Shaping a minibinder against NusG

A tyrosine on a loop of the target lies where two helices of an 84-residue minibinder come to rest, and both touch its ring. The target is the transcription termination/antitermination protein NusG from Mycoplasmatota. All structures here, and all gains, losses or ties in binding, are computed rather than measured.

Target sequence: MEQIKWYMISTIRGKEDQVLESLNNRIQAENLLSDFDLDANNGSAFKIFKKPTLSQKEFQKKNEGLEYKVKYVNLYPGYIFAKMHMSDKAWFLIRNTQYVTGLIGSSGKGAKPTPLSNLEIKKMFRQEQEFQRAFDAGENVFGYCVGDVVEIINGIYSGKDGEILSINSKENTVTLKSEGYGKLIEIIVEMENIRKID

Starting binder: SPPGAPARELLTRFAFSVALDSVDDGRLARLMRSLLRRINHLPPDDVEGLRRLIEEFIRIVYPSLSRGEAESMAAQLREAMRES

Co-folded model of the target and the binder:
Amino acid sequence: MEQIKWYMISTIRGKEDQVLESLNNRIQAENLLSDFDLDANNGSAFKIFKKPTLSQKEFQKKNEGLEYKVKYVNLYPGYIFAKMHMSDKAWFLIRNTQYVTGLIGSSGKGAKPTPLSNLEIKKMFRQEQEFQRAFDAGENVFGYCVGDVVEIINGIYSGKDGEILSINSKENTVTLKSEGYGKLIEIIVEMENIRKID
Amino acid sequence: SPPGAPARELLTRFAFSVALDSVDDGRLARLMRSLLRRINHLPPDDVEGLRRLIEEFIRIVYPSLSRGEAESMAAQLREAMRES
Repeated sequence: MEQIKWYMISTIRGKEDQVLESLNNRIQAENLLSDFDLDANNGSAFKIFKKPTLSQKEFQKKNEGLEYKVKYVNLYPGYIFAKMHMSDKAWFLIRNTQYVTGLIGSSGKGAKPTPLSNLEIKKMFRQEQEFQRAFDAGENVFGYCVGDVVEIINGIYSGKDGEILSINSKENTVTLKSEGYGKLIEIIVEMENIRKID
Repeated sequence: SPPGAPARELLTRFAFSVALDSVDDGRLARLMRSLLRRINHLPPDDVEGLRRLIEEFIRIVYPSLSRGEAESMAAQLREAMRES
């Protein structure tokens, strides 16, 4: 018996959830469940790595003691991950699933994809867990990243937009690059006083 | 197999590895995740598109990684393109 390993599947961006659902249905319909580790992700062999975030609206609800919703953002858009034995039948099934664009490591004719190393997959789970820990600690709950373009929504700089140059997750502040009076300026703002423009 | 397939595969693995090592979710991690999406959208036979993405990857990693790591990745990518 060949070992069960983790594989990286490329998909059309925005179709990851549809692909995951389709693959779950098809492996059952094709009697391939024995090739897949359904303990990998709460009854599924397929994983999308995500981070939790709050919108400004949901943050306000939380502060008012109201019910609020957490939004989970895909860390690797266009990619999903599968814990499985890459049998010939499973390989064929995945390749022929709608919106799947490939399997990483399938560069040669007739060559099966190469799995992720144990270290790589451990790093991915640690990355997801660290985002969850930080969110639960109230650190960067909005999910801002360096390079995001944001608008300042409160204070003396209200209405200005800028690009995030750096993030202080512990202080919940960002440093923005913005233009003011014909020059570039750096503005330190609290995360609750900005929002993403995109 | 499509032309440039070994280089496309190697670029994907390098961009993924760099994104994983950038756990602070900084600009480098975002650039690498964006690059992964763009590789995925690139038609399999678009060799010039692949060459442009490789050059972009190399430009990003030289100031961002150690010189030895950047040179090693660049050399392997260029060799993989020549073998295609």

That tyrosine is target Y76, met by binder F16 from helix 1 and by binder R33 and L36 from helix 2. Each step mutates the template, meaning the best design so far, and is compared with it.

Step 1. With E9W, A19F and D25F, the predicted association with the target deteriorates. In the template's helix 1, E9 hydrogen-bonds to the backbone of target G105 and A19 grazes target Y76 and Q127, while binder loop residue D25 forms a salt bridge with target K51. The variant cannot be placed reliably. Added bulk or lost polar contacts may be responsible, but no single mutation can be blamed.

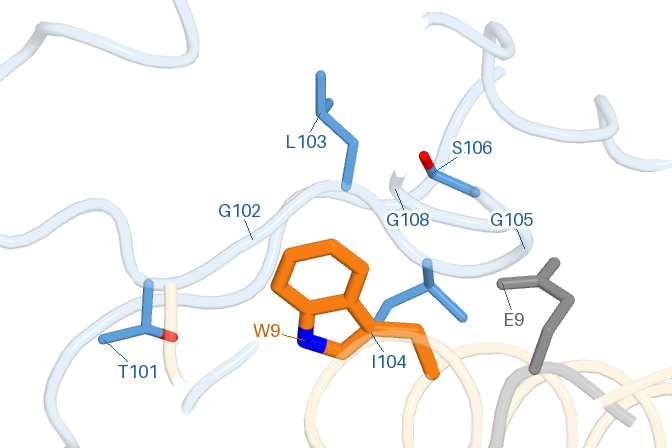
E9W beside target I104, G105 and S106, with the old side chain gray, the new one orange and target residues blue. Dashes in these pictures mark polar contacts in a single prediction; the text counts only contacts that most of the models share.

Step 2. E9R appears inconsequential for predicted binding. Arginine moves the backbone hydrogen bond and packing from target G105 to S106, while other contacts come and go. One backbone partner seemingly substitutes for another, despite the reversed charge. The template keeps E9.

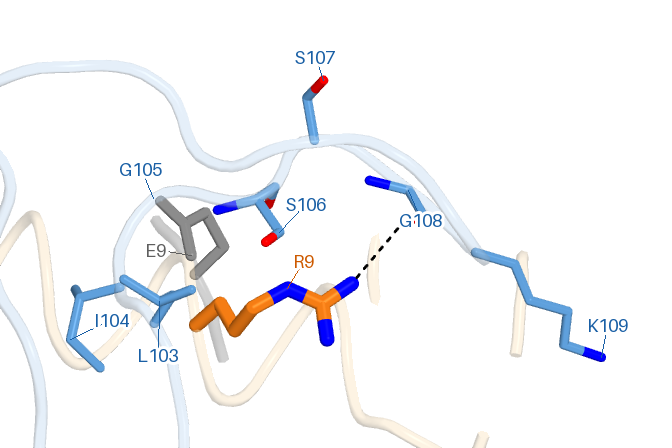
E9R beside target G105, S106 and S107.

Step 3. Carrying R13N, the binder is expected to attach far less firmly. Binder R13 reaches from helix 1 to hydrogen-bond with the backbone of target T114. Asparagine plausibly lacks the reach or charge needed here, though the model offers no trustworthy arrangement in which to check.

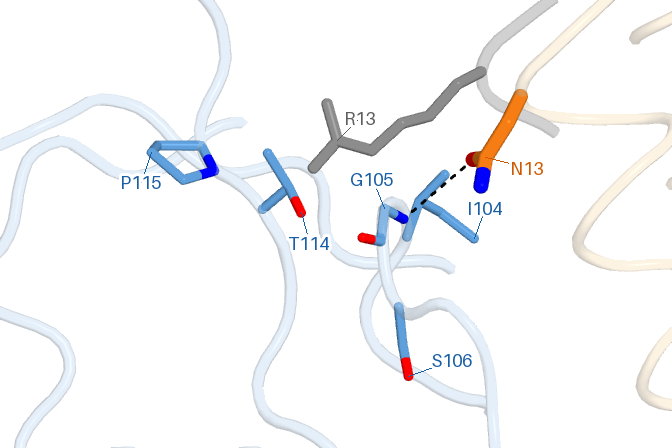
R13N near target I104, T114 and P115.

Step 4. The combination of F16I, R33Y and L36Y is worth a look, because it impairs predicted binding. Binder F16 normally fills a hydrophobic pocket of target M8, Y76, F81, L116 and M124. Binder R33 hydrogen-bonds to the backbone of target L75, and binder L36 lies against target Y76 and Y79. The variant's placement is uncertain, perhaps because so much changes around Y76 at once.

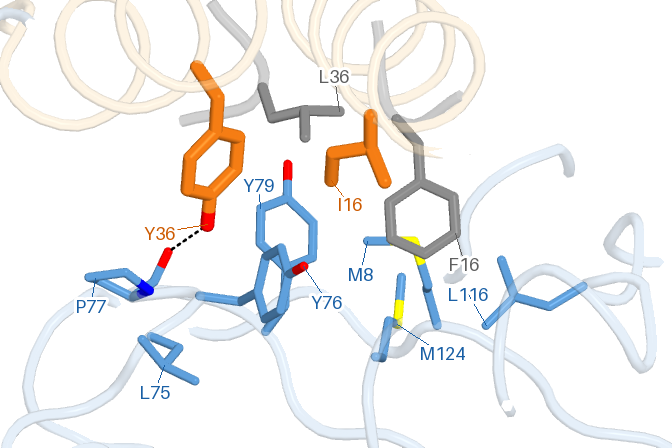
F16I and L36Y among target M8, Y76, Y79 and M124.

Step 5. From what the model says, R30Y, L36Q and R37P together likely diminish binding greatly. All sit in helix 2, and no dependable complex emerges. Tyrosine cannot keep binder R30's salt bridge with target D148, glutamine puts a polar group where leucine met aromatic rings, and proline tends to break helices. Any of these could contribute.

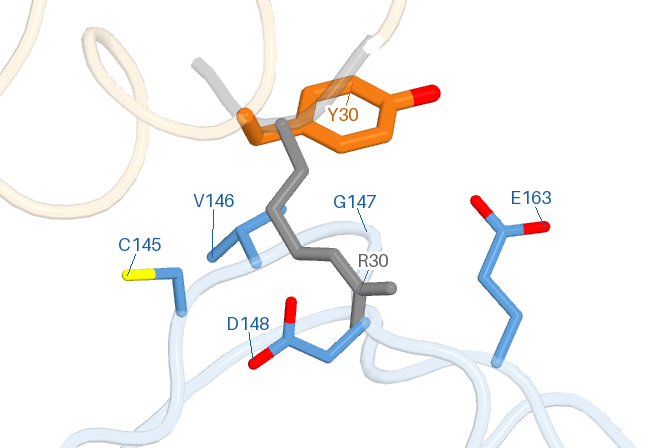
R30Y beside target C145, V146 and D148.

Step 6. The model says L36V greatly weakens the interface. Binder L36 rests on target Y76 and Y79, and its backbone hydrogen-bonds to Y79. With valine, the binder finds no convincing position. Hydrophobicity alone seems insufficient: valine is shorter, branches nearer the backbone and suits helices less well.

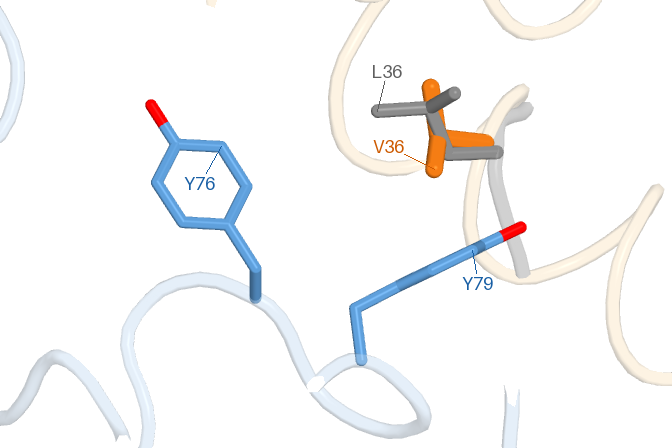
L36V beside target Y76 and Y79.

Step 7. With E9D, the predicted association improves. Aspartate keeps both the packing and the backbone hydrogen bond at target G105, and binder R13 now leans on target I104. A shorter side chain may make the same bond with less flexibility to give up. The I104 contact also arose in step 2, so it is unlikely to be the whole explanation. E9D joins the template.

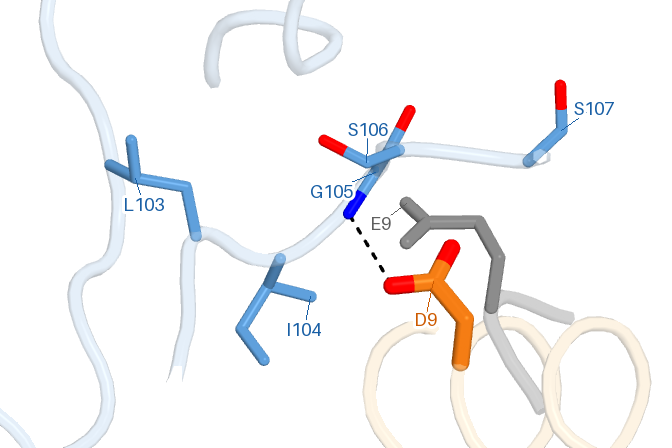
E9D beside target I104, G105 and S106.

Step 8. The set S1D, L36V and N40R appears highly detrimental to predicted binding. Binder position 1, at the chain's tip, remains peripheral. In helix 2, V36 has no lasting contact, and R40 only skims the surface where N40 hydrogen-bonded to the backbone of target T11 and lay against target Y79. The binder shifts. Since L36V is very damaging alone, the cost of N40R remains unknown.

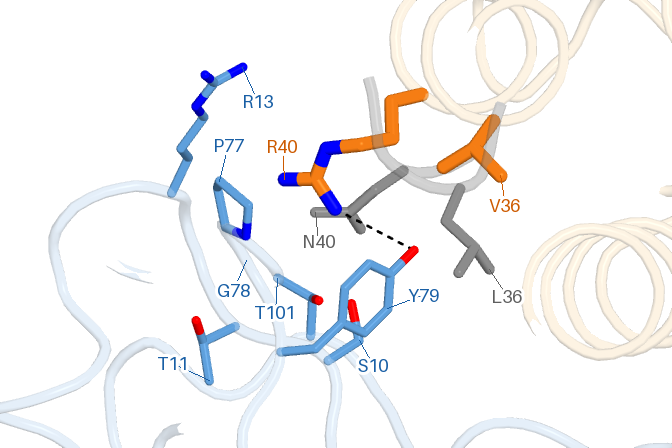
N40R and L36V near target T11, G78 and Y79.

Step 9. Carrying I39M, the binder is predicted to attach less firmly. Either side chain at this helix 2 position merely brushes target Y79. Elsewhere, binder L36 loses its backbone hydrogen bond to Y79 and binder D9 its packing on target G105, although binder R37 escapes the like charge of target R13. The harm is probably indirect.

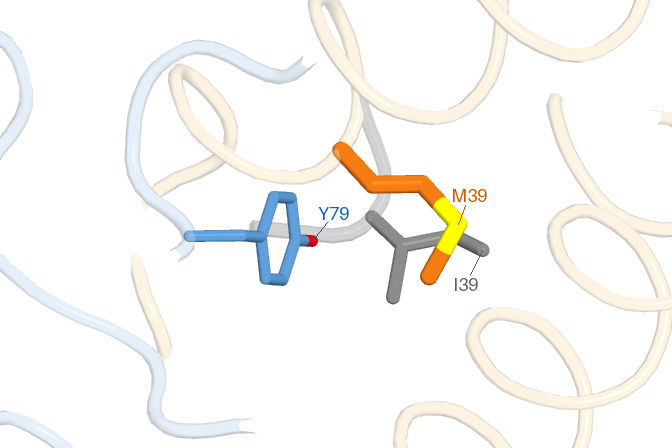
I39M beside target Y79.

Step 10. S17K is worth a look, because it leaves predicted binding about where it was. A lysine on helix 1 could in principle pair with target E120, but it hardly reaches it, just like the serine. A new contact between binder P6 and target S107 brings no evident benefit, and the template keeps S17.

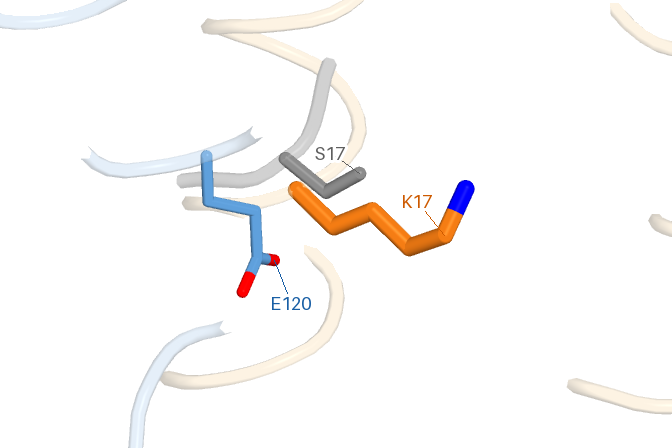
S17K near target E120.

Step 11. From what the model says, D25S likely enhances binding. In the current template, D25 lies against target F131, whereas serine makes a backbone-to-backbone hydrogen bond with target V146. Its binder neighbor D24 now settles on target Q127 and F131 and hydrogen-bonds to Q127. A neutral residue apparently lets the loop seat better. D25S joins the template.

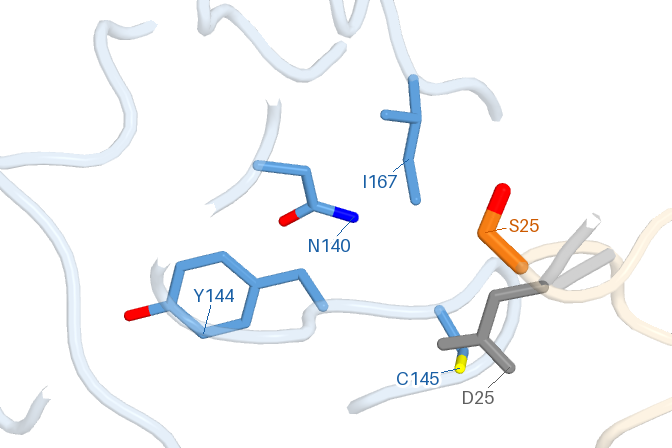
D25S near target N140, Y144 and C145, with the old binder laid onto the new pose.

Step 12. The model says S1T, F16M and D24A together leave the interface about as strong. Binder T1 stays peripheral, and M16 fills the hydrophobic pocket except for target L116. Binder A24 loses the hydrogen bond to target Q127 but keeps its packing. Gains elsewhere, including a hydrogen bond from binder R13 to target T114, may compensate. These mutations are not carried forward.

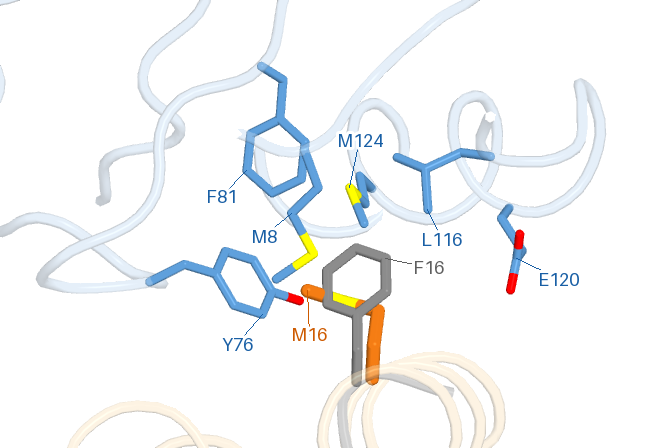
F16M among target M8, Y76, F81, L116 and M124.

Step 13. With D9H, the predicted association deteriorates sharply. Histidine rests on target I104 and gives up the hydrogen bond to target G105. The binder shifts, gaining hydrogen bonds along helix 1 but pulling its D24 off target Q127 and F131. Position 9 seems to act as an anchor, since glutamate, arginine and aspartate all bond to this stretch of target backbone.

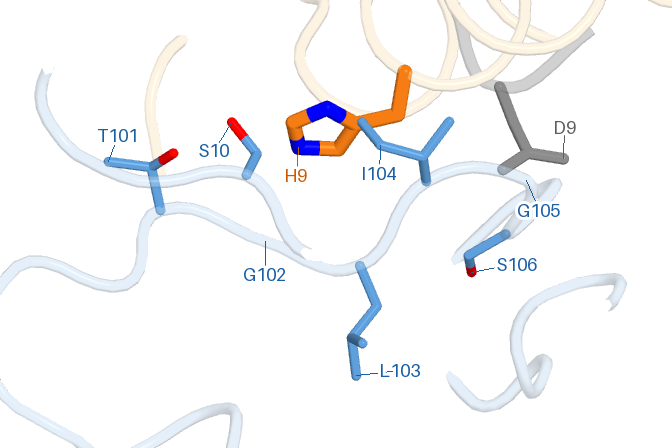
D9H beside target I104, G105 and S106.

Step 14. The set D9Y, L20E and R30H appears highly detrimental to modelled binding. It replaces the partner of target G105, puts an acid where helix 1 lay against target E120, K123 and M124, and removes the arginine paired with target D148. Repulsion from E120 is plausible, but no credible structure results and the causes cannot be separated.

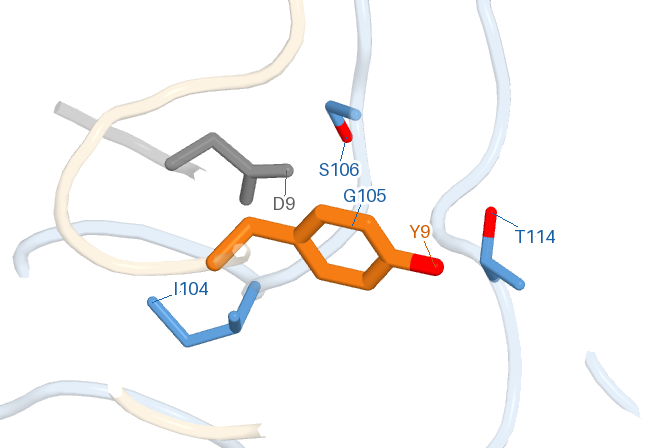
D9Y near target I104, G105 and T114, with the variant laid onto the earlier design's pose.

Step 15. Carrying S25N, L31Q and M73F, the binder is expected to attach more firmly. Binder N25 keeps the backbone bond to target V146 and adds packing on target C145, while binder D24 loses its packing on target Q127. Binder positions 31 in helix 2 and 73 in helix 4 have no persistent target contact before or after. S25N is the most visible explanation, but the others could act through the fold. All three join the template.

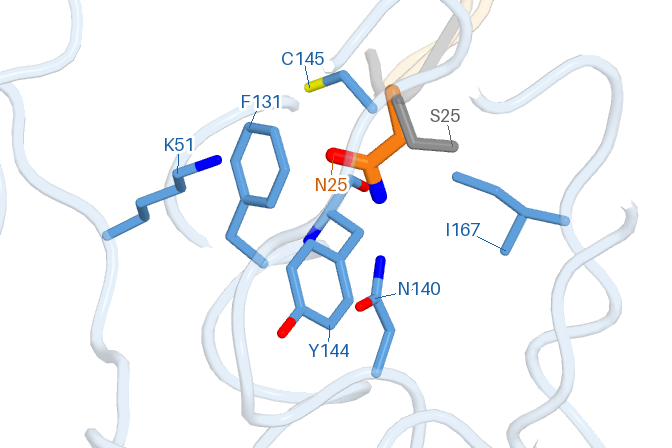
S25N near target F131, Y144 and C145.

Step 16. The combination of R13Q, F16R and A19F is worth a look, because it impairs predicted binding. Binder Q13 loses the arginine's packing on target I104 and salt bridge with target E120. Binder R16 takes over that bridge but leaves target Y76, F81 and M124, while binder F19 meets target M8, Y76 and Y79. The binder shifts, and its new contacts apparently do not repay the losses. The template is unchanged.

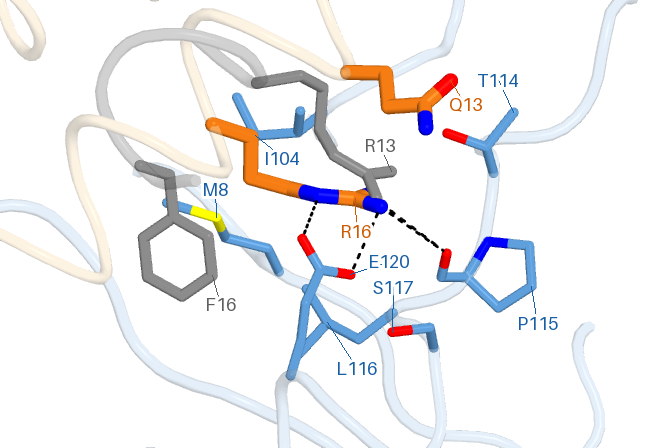
F16R and R13Q near target M8, I104, L116 and E120.

The best design is the template from step 15, carrying E9D, D25N, L31Q and M73F. It is predicted to bind far better than the start, and its interface is modelled with confidence.

Final binder: SPPGAPARDLLTRFAFSVALDSVDNGRLARQMRSLLRRINHLPPDDVEGLRRLIEEFIRIVYPSLSRGEAESFAAQLREAMRES

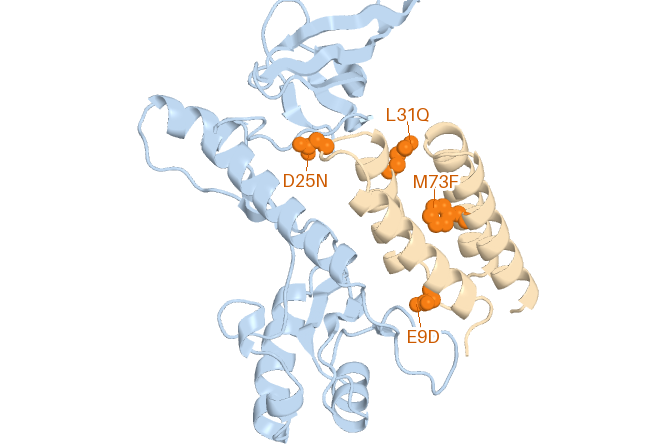
The whole final complex, with the target pale blue, the binder pale orange and side chains that differ from the start as orange spheres.

For this target, the predictions favor a hydrophobic center: binder F16 in the pocket beside target Y76, binder L20 against target M124, and binder L36 across target Y76 and Y79. Methionine at 16 seems tolerable, though it appears only alongside other mutations.

Around that center, they favor aspartate at binder position 9 to hold the backbone of target G105, a long arginine at 13, and a small, neutral, polar residue at 25 whose backbone meets target V146. The best design also retains the backbone-directed hydrogen bonds of binder N40, and salt bridges from binder D21, R27 and R30 to target K123, E163 and D148 respectively, although none of these positions is tested alone. In the binder, the predictions argue against histidine at 9, asparagine at 13, valine at 36 and methionine at 39, and less certainly against larger rings at 9 or charges at 16 and 20.